# Nanobody side chains at the surface of an archaeal isochorismatase-like protein

The site on this isochorismatase-like domain-containing protein from Archaea poses a mixed chemical problem. Aromatic and methionine side chains lie near charged groups and exposed backbone, so a binder must cover nonpolar surface while giving the polar atoms it buries suitable partners. None of the nanobodies described here has been made or assayed, and all structures and binding effects are computed.

Target sequence: MLLLIDVQRGFVSARTEHAVQRIRDLLDCPFGTVVATRFVNVPGSPYRELMGWTGMSSPPDTDLLDFVEERADAVIEKHLYTAVGGRLLALLQERGAGTVYIAGFDTDCCILKNAEDLFERGIPCRVLMHYTASNGGPASEDAARTVLMRSIGSAGVIDGPIGPSDI

Starting nanobody: QVQLVESGGGLVQAGGSLRLSCAASRSIFSKYIIGWYRQAPGKQRELVADITTNGIPEYADSVKGRFTIARDNAKNTAYLQMNSLKPEDTAVYYCNAYTKFSGSDDLWGQGTQVTVSS

The predicted pose of the binder on its target:
Amino acid sequence: MLLLIDVQRGFVSARTEHAVQRIRDLLDCPFGTVVATRFVNVPGSPYRELMGWTGMSSPPDTDLLDFVEERADAVIEKHLYTAVGGRLLALLQERGAGTVYIAGFDTDCCILKNAEDLFERGIPCRVLMHYTASNGGPASEDAARTVLMRSIGSAGVIDGPIGPSDI
Amino acid sequence: QVQLVESGGGLVQAGGSLRLSCAASRSIFSKYIIGWYRQAPGKQRELVADITTNGIPEYADSVKGRFTIARDNAKNTAYLQMNSLKPEDTAVYYCNAYTKFSGSDDLWGQGTQVTVSS
Repeated sequence: MLLLIDVQRGFVSARTEHAVQRIRDLLDCPFGTVVATRFVNVPGSPYRELMGWTGMSSPPDTDLLDFVEERADAVIEKHLYTAVGGRLLALLQERGAGTVYIAGFDTDCCILKNAEDLFERGIPCRVLMHYTASNGGPASEDAARTVLMRSIGSAGVIDGPIGPSDI
Repeated sequence: QVQLVESGGGLVQAGGSLRLSCAASRSIFSKYIIGWYRQAPGKQRELVADITTNGIPEYADSVKGRFTIARDNAKNTAYLQMNSLKPEDTAVYYCNAYTKFSGSDDLWGQGTQVTVSS
């Protein structure tokens, strides 16, 4: 299974746009199931209340990129960092998925949170670093790499591009 | 609305220097990370340097030791000092202000041309 995190128009920026073509290329790999998440910053959210951030509240910013919406077998809307919950767990069980591959935005926020939540559930996962990016920039990506290498182990963090034979 | 205006571009000979400025129209500048990007004809836009709200700079490898980014939050202005300029530094230079949350919050200037002649 590929878990494609928050590949949405509002998260594309000068800091993340290089990953868009990489993610498009990744979807040529034989993942079997592609689950996309769609973040929406709803009224009353901790992003608004604790951080003063009101972005990602409505279309077009919240729209999945077209090629993601076309390919995804399921879309999970989420209002927080994690998508790891009843619906995702049911999809994993239903599809008989072994390892969860993780790509998308942002490396140091939603990617990190979902990888650690899967880890705590005993679900094997691989963060595909080459296919992630952060709106915080390269320093935020490097920090996420350091944290993930420790928190989920080095085997769970994949550098460099992958091909169809790696699935 | 906050506007970013770049200045200081122009034509310079190789080995010369230019100083780019990015000015904001409103006093919210201190809330933003300020970046300089450049785009040469037929190439992708690339990050040159950025500077955090607290004044910590980062540089692309291609400009380290030659370029210096600074900010003056009191004047709502950031600067890119470009020394030892090379023909390959020829590009349109863009100022960008961002908050690390999403691309939809980004502010961009219109760009300023830098041309380095051999």

Numbering runs sequentially along each chain and follows no antibody scheme. At the start, the nanobody's CDR3 loop supplies most of the interface, touching the target's Gly10, Phe11, Arg15, Met51, Trp53, Asp61 and Gly136. In the framework, Tyr37 and Trp108 rest on the target's Ala14, and Arg45 pairs with its Glu17. Each candidate is made from the running best and compared with it, and every mutation is in the nanobody.

## The middle of CDR3

Tyrosine in place of Phe101 leaves predicted binding about level. Either ring lies against the target's Met51 and Trp53, and the added hydroxyl finds no evident partner.

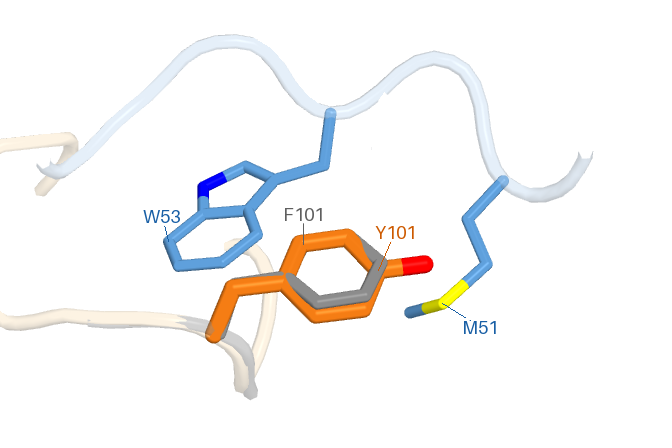
Tyrosine in place of Phe101 beside the target's Met51 and Trp53, with the old side chain gray, the new one orange and target residues blue. Dashes in these pictures mark polar contacts in a single prediction; only those that persist from model to model count as bonds in the text.

Proline in place of Lys100 is about equal by the score. Lysine rests on the target's Gly136, whereas proline only grazes its Asp106, Asn135 and Gly136. The nanobody's Ser102 gains a backbone hydrogen bond to the target's Arg15, without net benefit.

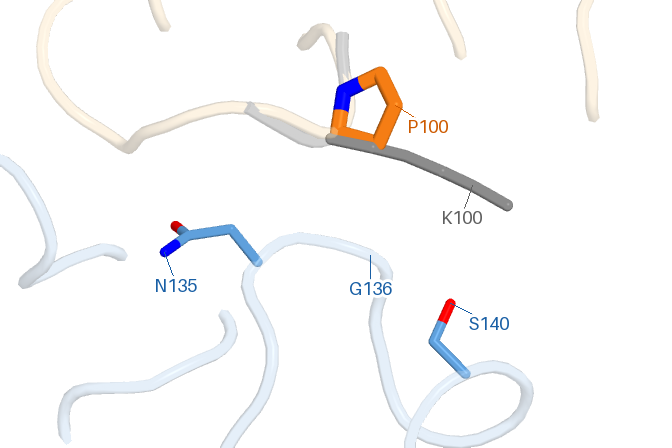
Proline in place of Lys100, near the target's Asn135, Gly136 and Ser140.

Threonine in place of Lys100 also makes little predicted difference. Its placement is uncertain, but two neutral replacements suggest that lysine's charge and its contact with the target's Gly136 are dispensable.

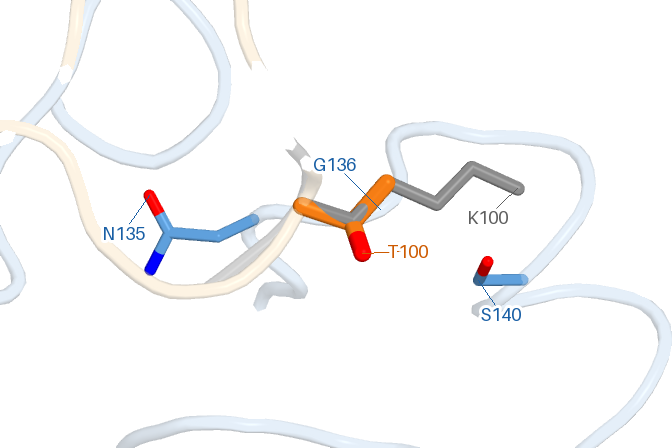
Threonine in place of Lys100, near the target's Asn135, Gly136 and Ser140.

With tryptophan in place of Phe101, the candidate is a comparable predicted binder. Whether the larger ring keeps the contacts with the target's Met51 and Trp53 is unclear, since the complex is not modelled reliably. All three aromatics perform similarly here.

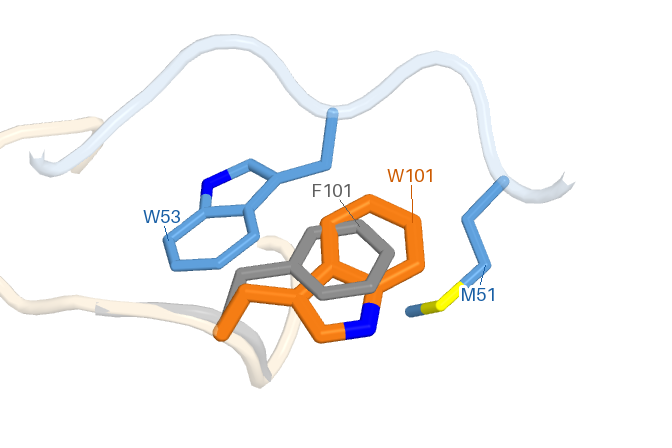
Tryptophan in place of Phe101, beside the target's Met51 and Trp53.

## The two flanks of CDR3

Asparagine in place of Gly103, combined with tryptophan in place of Asp106, gives a predicted loss. Glycine makes a backbone-to-backbone hydrogen bond with the target's Gly10, and aspartate a salt bridge with its Arg15. The new geometry is uncertain, and either crowding at the backbone contact or removal of the charge could be responsible.

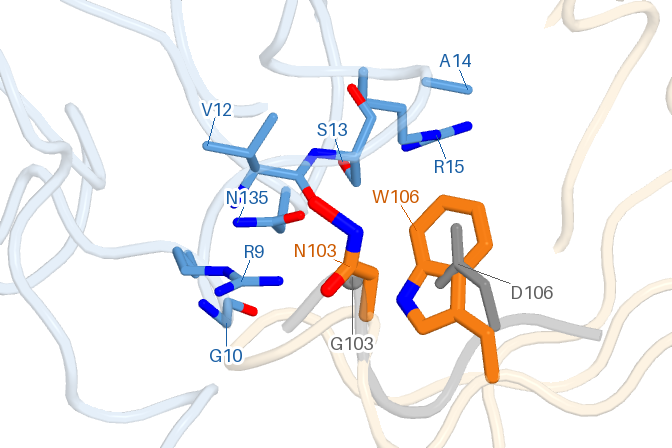
Asparagine in place of Gly103 and tryptophan in place of Asp106, with target residues including Gly10, Ala14 and Arg15.

Histidine in place of Asn96 brings no appreciable predicted change. Asparagine just reaches the target's Arg15, and histidine brushes both Ala14 and Arg15, contacts probably too light to matter.

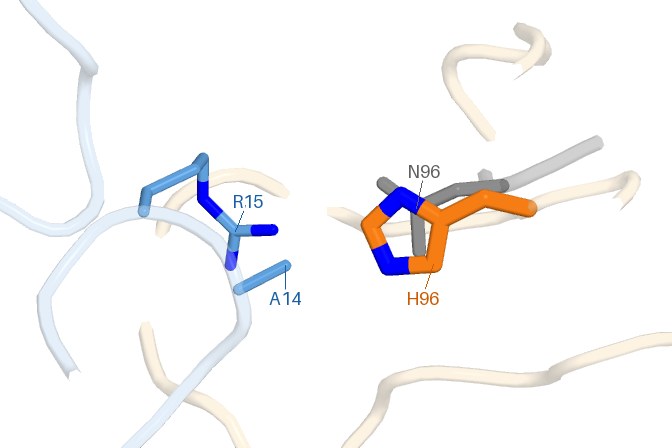
Histidine in place of Asn96, near the target's Ala14 and Arg15.

Tryptophan in place of Tyr98 is on a par by the score. Both residues lie against the target's Arg15, as aromatic faces often do with arginine, and both carry a hydrogen-bond donor.

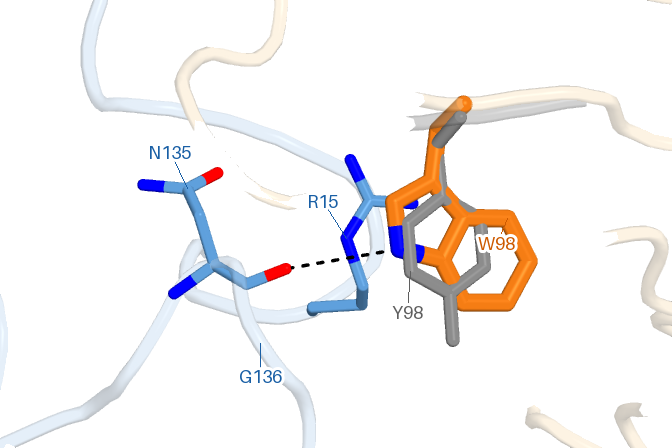
Tryptophan in place of Tyr98, with the target's Arg15, Asn135 and Gly136.

## CDR3 against Gly10, Phe11 and Arg15 of the target

Leucine in place of Ser102 makes a poorer predicted binder. Serine sits against the target's Phe11, while the leucine variant has no dependable arrangement. An aromatic neighbour might seem to invite leucine, but the space may not accommodate its branched side chain.

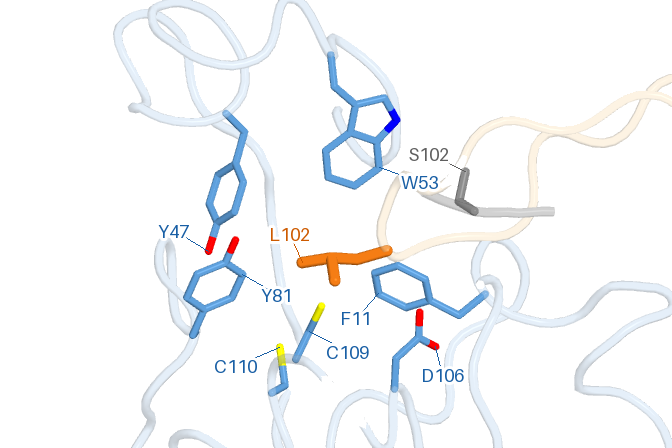
Leucine in place of Ser102, laid onto the earlier design's pose, with target residues including Phe11, Trp53 and Tyr81.

Threonine in place of Ser102 is likewise inferior by the score, with its position unresolved. It keeps the hydroxyl and adds only a methyl group, which suggests that the spot beside the target's Phe11 is sensitive to shape or backbone conformation.

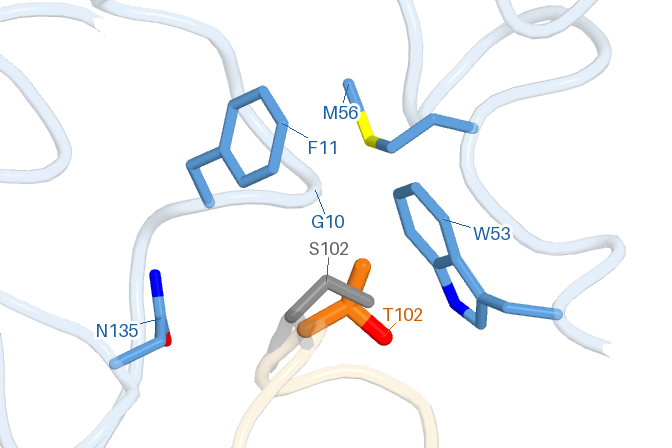
Threonine in place of Ser102, with target residues including Phe11, Trp53 and Met56.

A predicted loss follows from aspartate in place of Tyr98. Although an acid could in principle pair with the target's Arg15, no trustworthy model of the complex emerges. The short carboxylate is probably a poor substitute for a broad ring lying along the arginine.

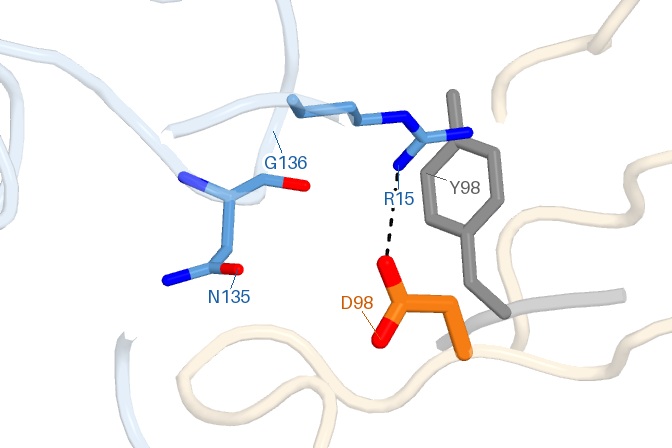
Aspartate in place of Tyr98, with the target's Arg15, Asn135 and Gly136.

Isoleucine in place of Ser104 yields a poorer predicted binder. Serine hydrogen-bonds to the target's Asp61 and, backbone to backbone, to its Gly10. Isoleucine cannot be placed with confidence, but it lacks a hydroxyl and may put hydrocarbon beside the target's acid.

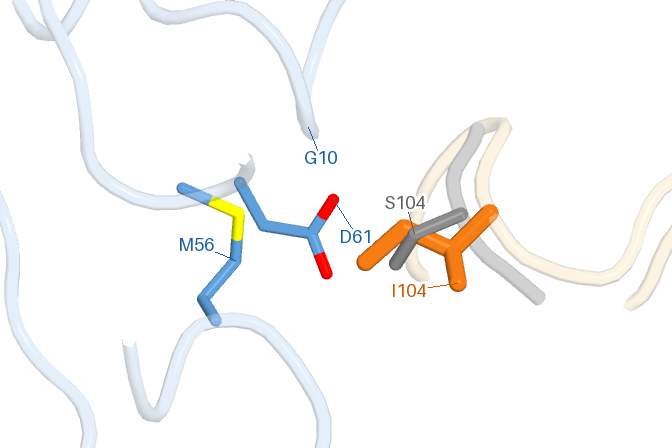
Isoleucine in place of Ser104, with the target's Gly10, Met56 and Asp61.

Proline in place of Ser102 produces a predicted gain and becomes the running best. Where serine meets the target's Phe11, proline meets Phe11, Trp53 and Asn135, and its backbone accepts a hydrogen bond from Trp53. Its compact ring may fill the space and hold the loop in a way that leucine and threonine cannot. Elsewhere, the nanobody's Asp50 and Glu58 now touch the target's Pro138, with Glu58 close to the like-charged Asp142 of the target.

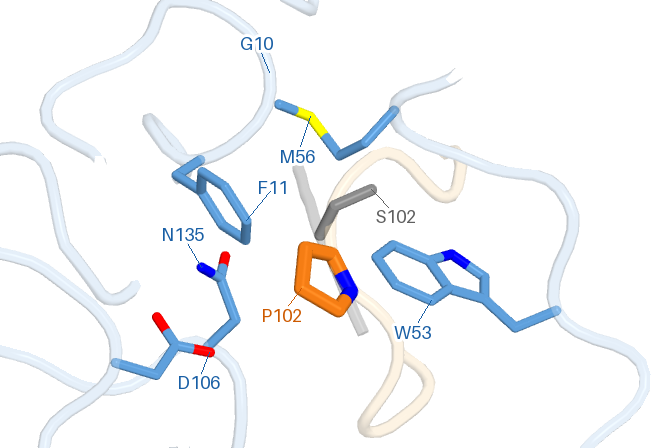
Proline in place of Ser102, with target residues including Phe11, Trp53 and Asn135.

## CDR2 and CDR3 around Arg15 and the Asn135–Ala139 stretch of the target

Phenylalanine in place of Asp50, in CDR2, causes a large predicted loss. Aspartate lies against the target's Pro138, and although aromatic rings often stack well on proline, this variant has no reliably modelled position. Excess bulk or the missing charge could explain the result.

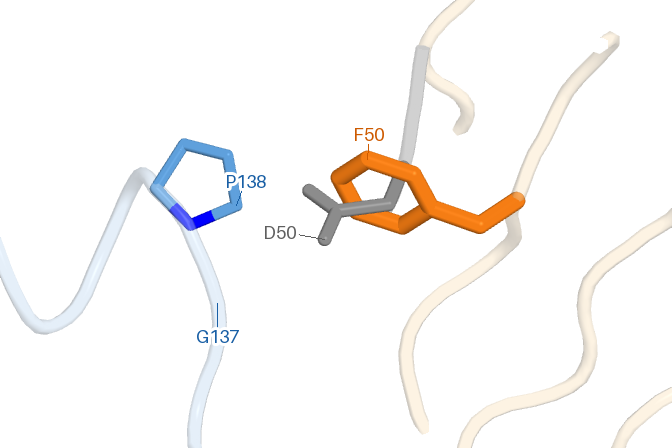
Phenylalanine in place of Asp50, near the target's Gly137 and Pro138.

Threonine in place of Glu58, together with glutamate in place of Asp106, is superior by the score, and both mutations enter the running best. Threonine keeps the contact with the target's Pro138, gives up Ala139 and removes the negative charge near Asp142. Glutamate preserves the salt bridge with the target's Arg15, and the nanobody's Tyr98 gains contact with the target's Gly137. Relief of repulsion is plausible, but neither mutation is tried alone, so the credit cannot be divided.

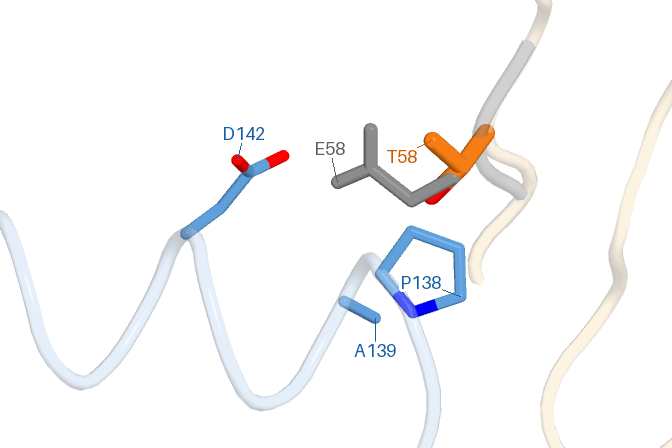
Threonine in place of Glu58, with the target's Pro138, Ala139 and Asp142.

Phenylalanine in place of Tyr98 makes a much poorer predicted binder. Tyrosine covers the target's Arg15 and Gly137, while the phenylalanine variant's contacts cannot be established. Only a hydroxyl is removed. Given the earlier tolerance of tryptophan and the loss with aspartate, this position appears to need a ring that also bears a polar group.

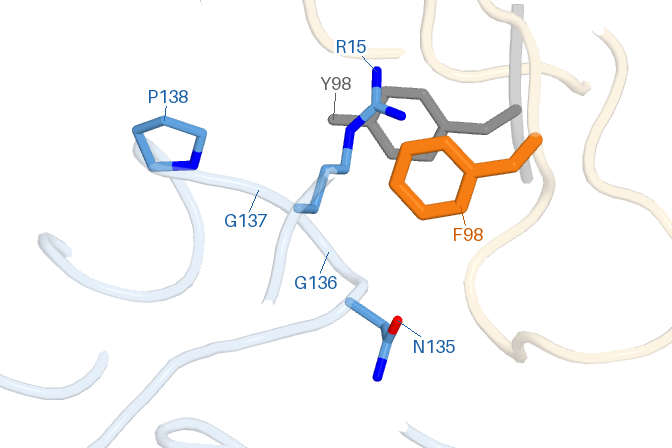
Phenylalanine in place of Tyr98, with target residues including Arg15, Asn135 and Gly137.

Glycine in place of Lys100 brings a large predicted gain and is carried forward in the running best. By this stage lysine only skims the target's Asn135 and Gly136, as does glycine, so the contact changes lie elsewhere. The nanobody's Ile33, in CDR1, now meets the target's Arg15 and Gly136. The salt bridge to Arg15 passes from the nanobody's Glu106 to its Asp50, and its Tyr98 leaves the target's Gly137. Glycine's small size or backbone freedom may allow this resettling, which would fit the lack of benefit from proline and threonine in the starting design.

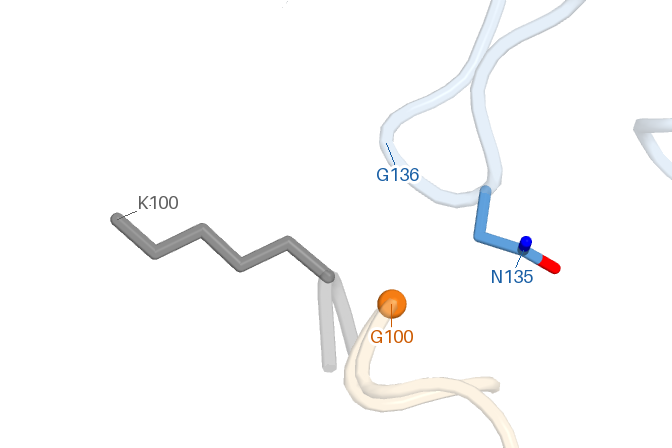
Glycine in place of Lys100, beside the target's Asn135 and Gly136.

Asparagine in place of Asp50 is far inferior by the score. The similarly sized amide still touches the target's Pro138, but the salt bridge with its Arg15 is gone. Negative charge therefore appears to be important here, consistent with the loss from phenylalanine.

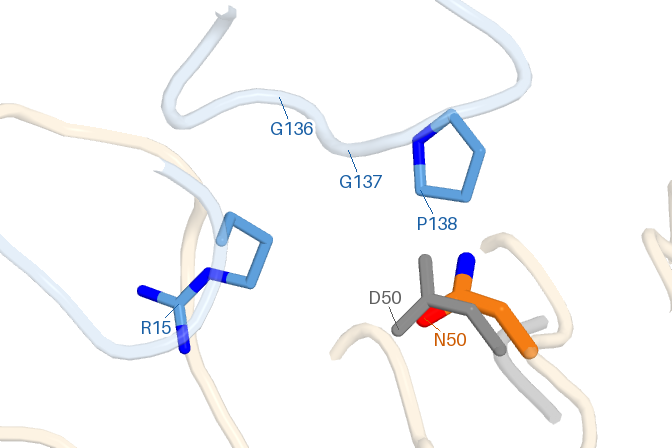
Asparagine in place of Asp50, with target residues including Arg15 and Pro138.

Glutamate in place of Tyr98, paired with tyrosine in place of Gly100, gives a large predicted loss. Tyr98 lies against the target's Ser13, Arg15 and Asn135 and hydrogen-bonds to Asn135, whereas glutamate only brushes Arg15 and Asn135. The new Tyr100 makes marginal contact with the target's Gly136 and Ser140, much as glycine does with Asn135 and Gly136. The nanobody's Pro102 also parts from the target's Met56 and Asn135, and its Gly103 loses the backbone bond to the target's Gly10. The loop appears displaced, though either mutation could be the cause.

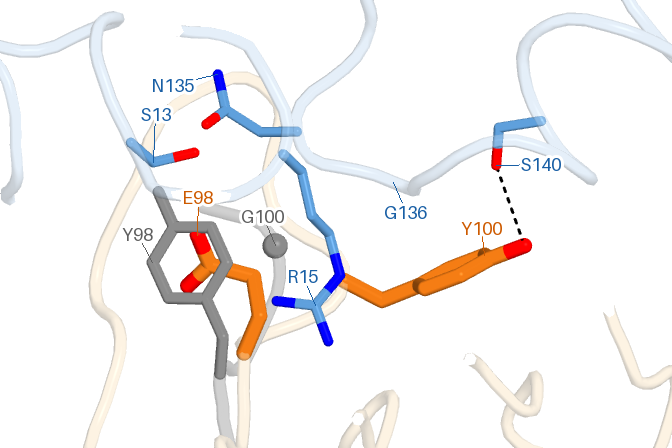
Glutamate in place of Tyr98 and tyrosine in place of Gly100, with target residues including Ser13, Arg15, Asn135 and Gly136.

## The interface as a whole

The best design overall carries Thr58, Gly100, Pro102 and Glu106. It is a far better predicted binder than the starting nanobody, and its interface is modelled with confidence.

Final nanobody: QVQLVESGGGLVQAGGSLRLSCAASRSIFSKYIIGWYRQAPGKQRELVADITTNGIPTYADSVKGRFTIARDNAKNTAYLQMNSLKPEDTAVYYCNAYTGFPGSDELWGQGTQVTVSS

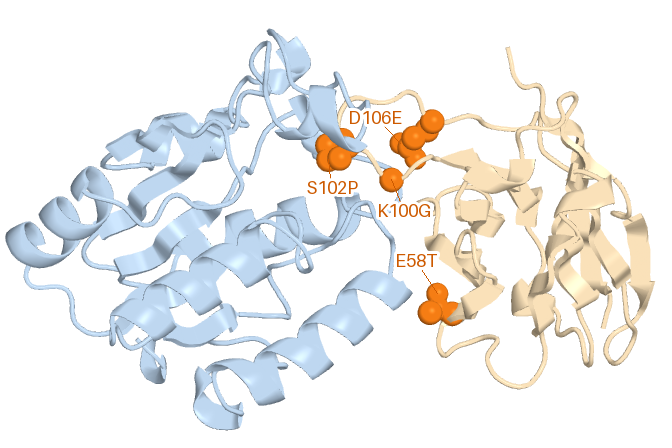
The whole final complex, with the target pale blue, the nanobody pale orange and side chains that differ from the start as orange spheres.

The predictions favor a binder that surrounds the target's Arg15, with Asp50 supplying a negative charge, Asn96 a hydrogen bond, and Ile33 and Tyr98 the packing. Position 98 seems to need an aromatic ring with a polar group, and tyrosine there also bonds to the target's Asn135. Against the target's Phe11, Met51, Trp53 and Met56, they favor an aromatic at 101 followed by proline at 102. Glycine is preferred at 100, and Gly103 retains the backbone bond to the target's Gly10. Neutral Thr58 beside the target's Pro138 and Glu106 beside its Ser13 and Ala14 are supported only as a pair. The framework contacts of Tyr37, Arg45 and Trp108 persist but are untested.

The predictions argue against removing the charge at 50, placing phenylalanine or an acid at 98, using leucine or threonine at 102, and exchanging the small, polar Ser104 for isoleucine.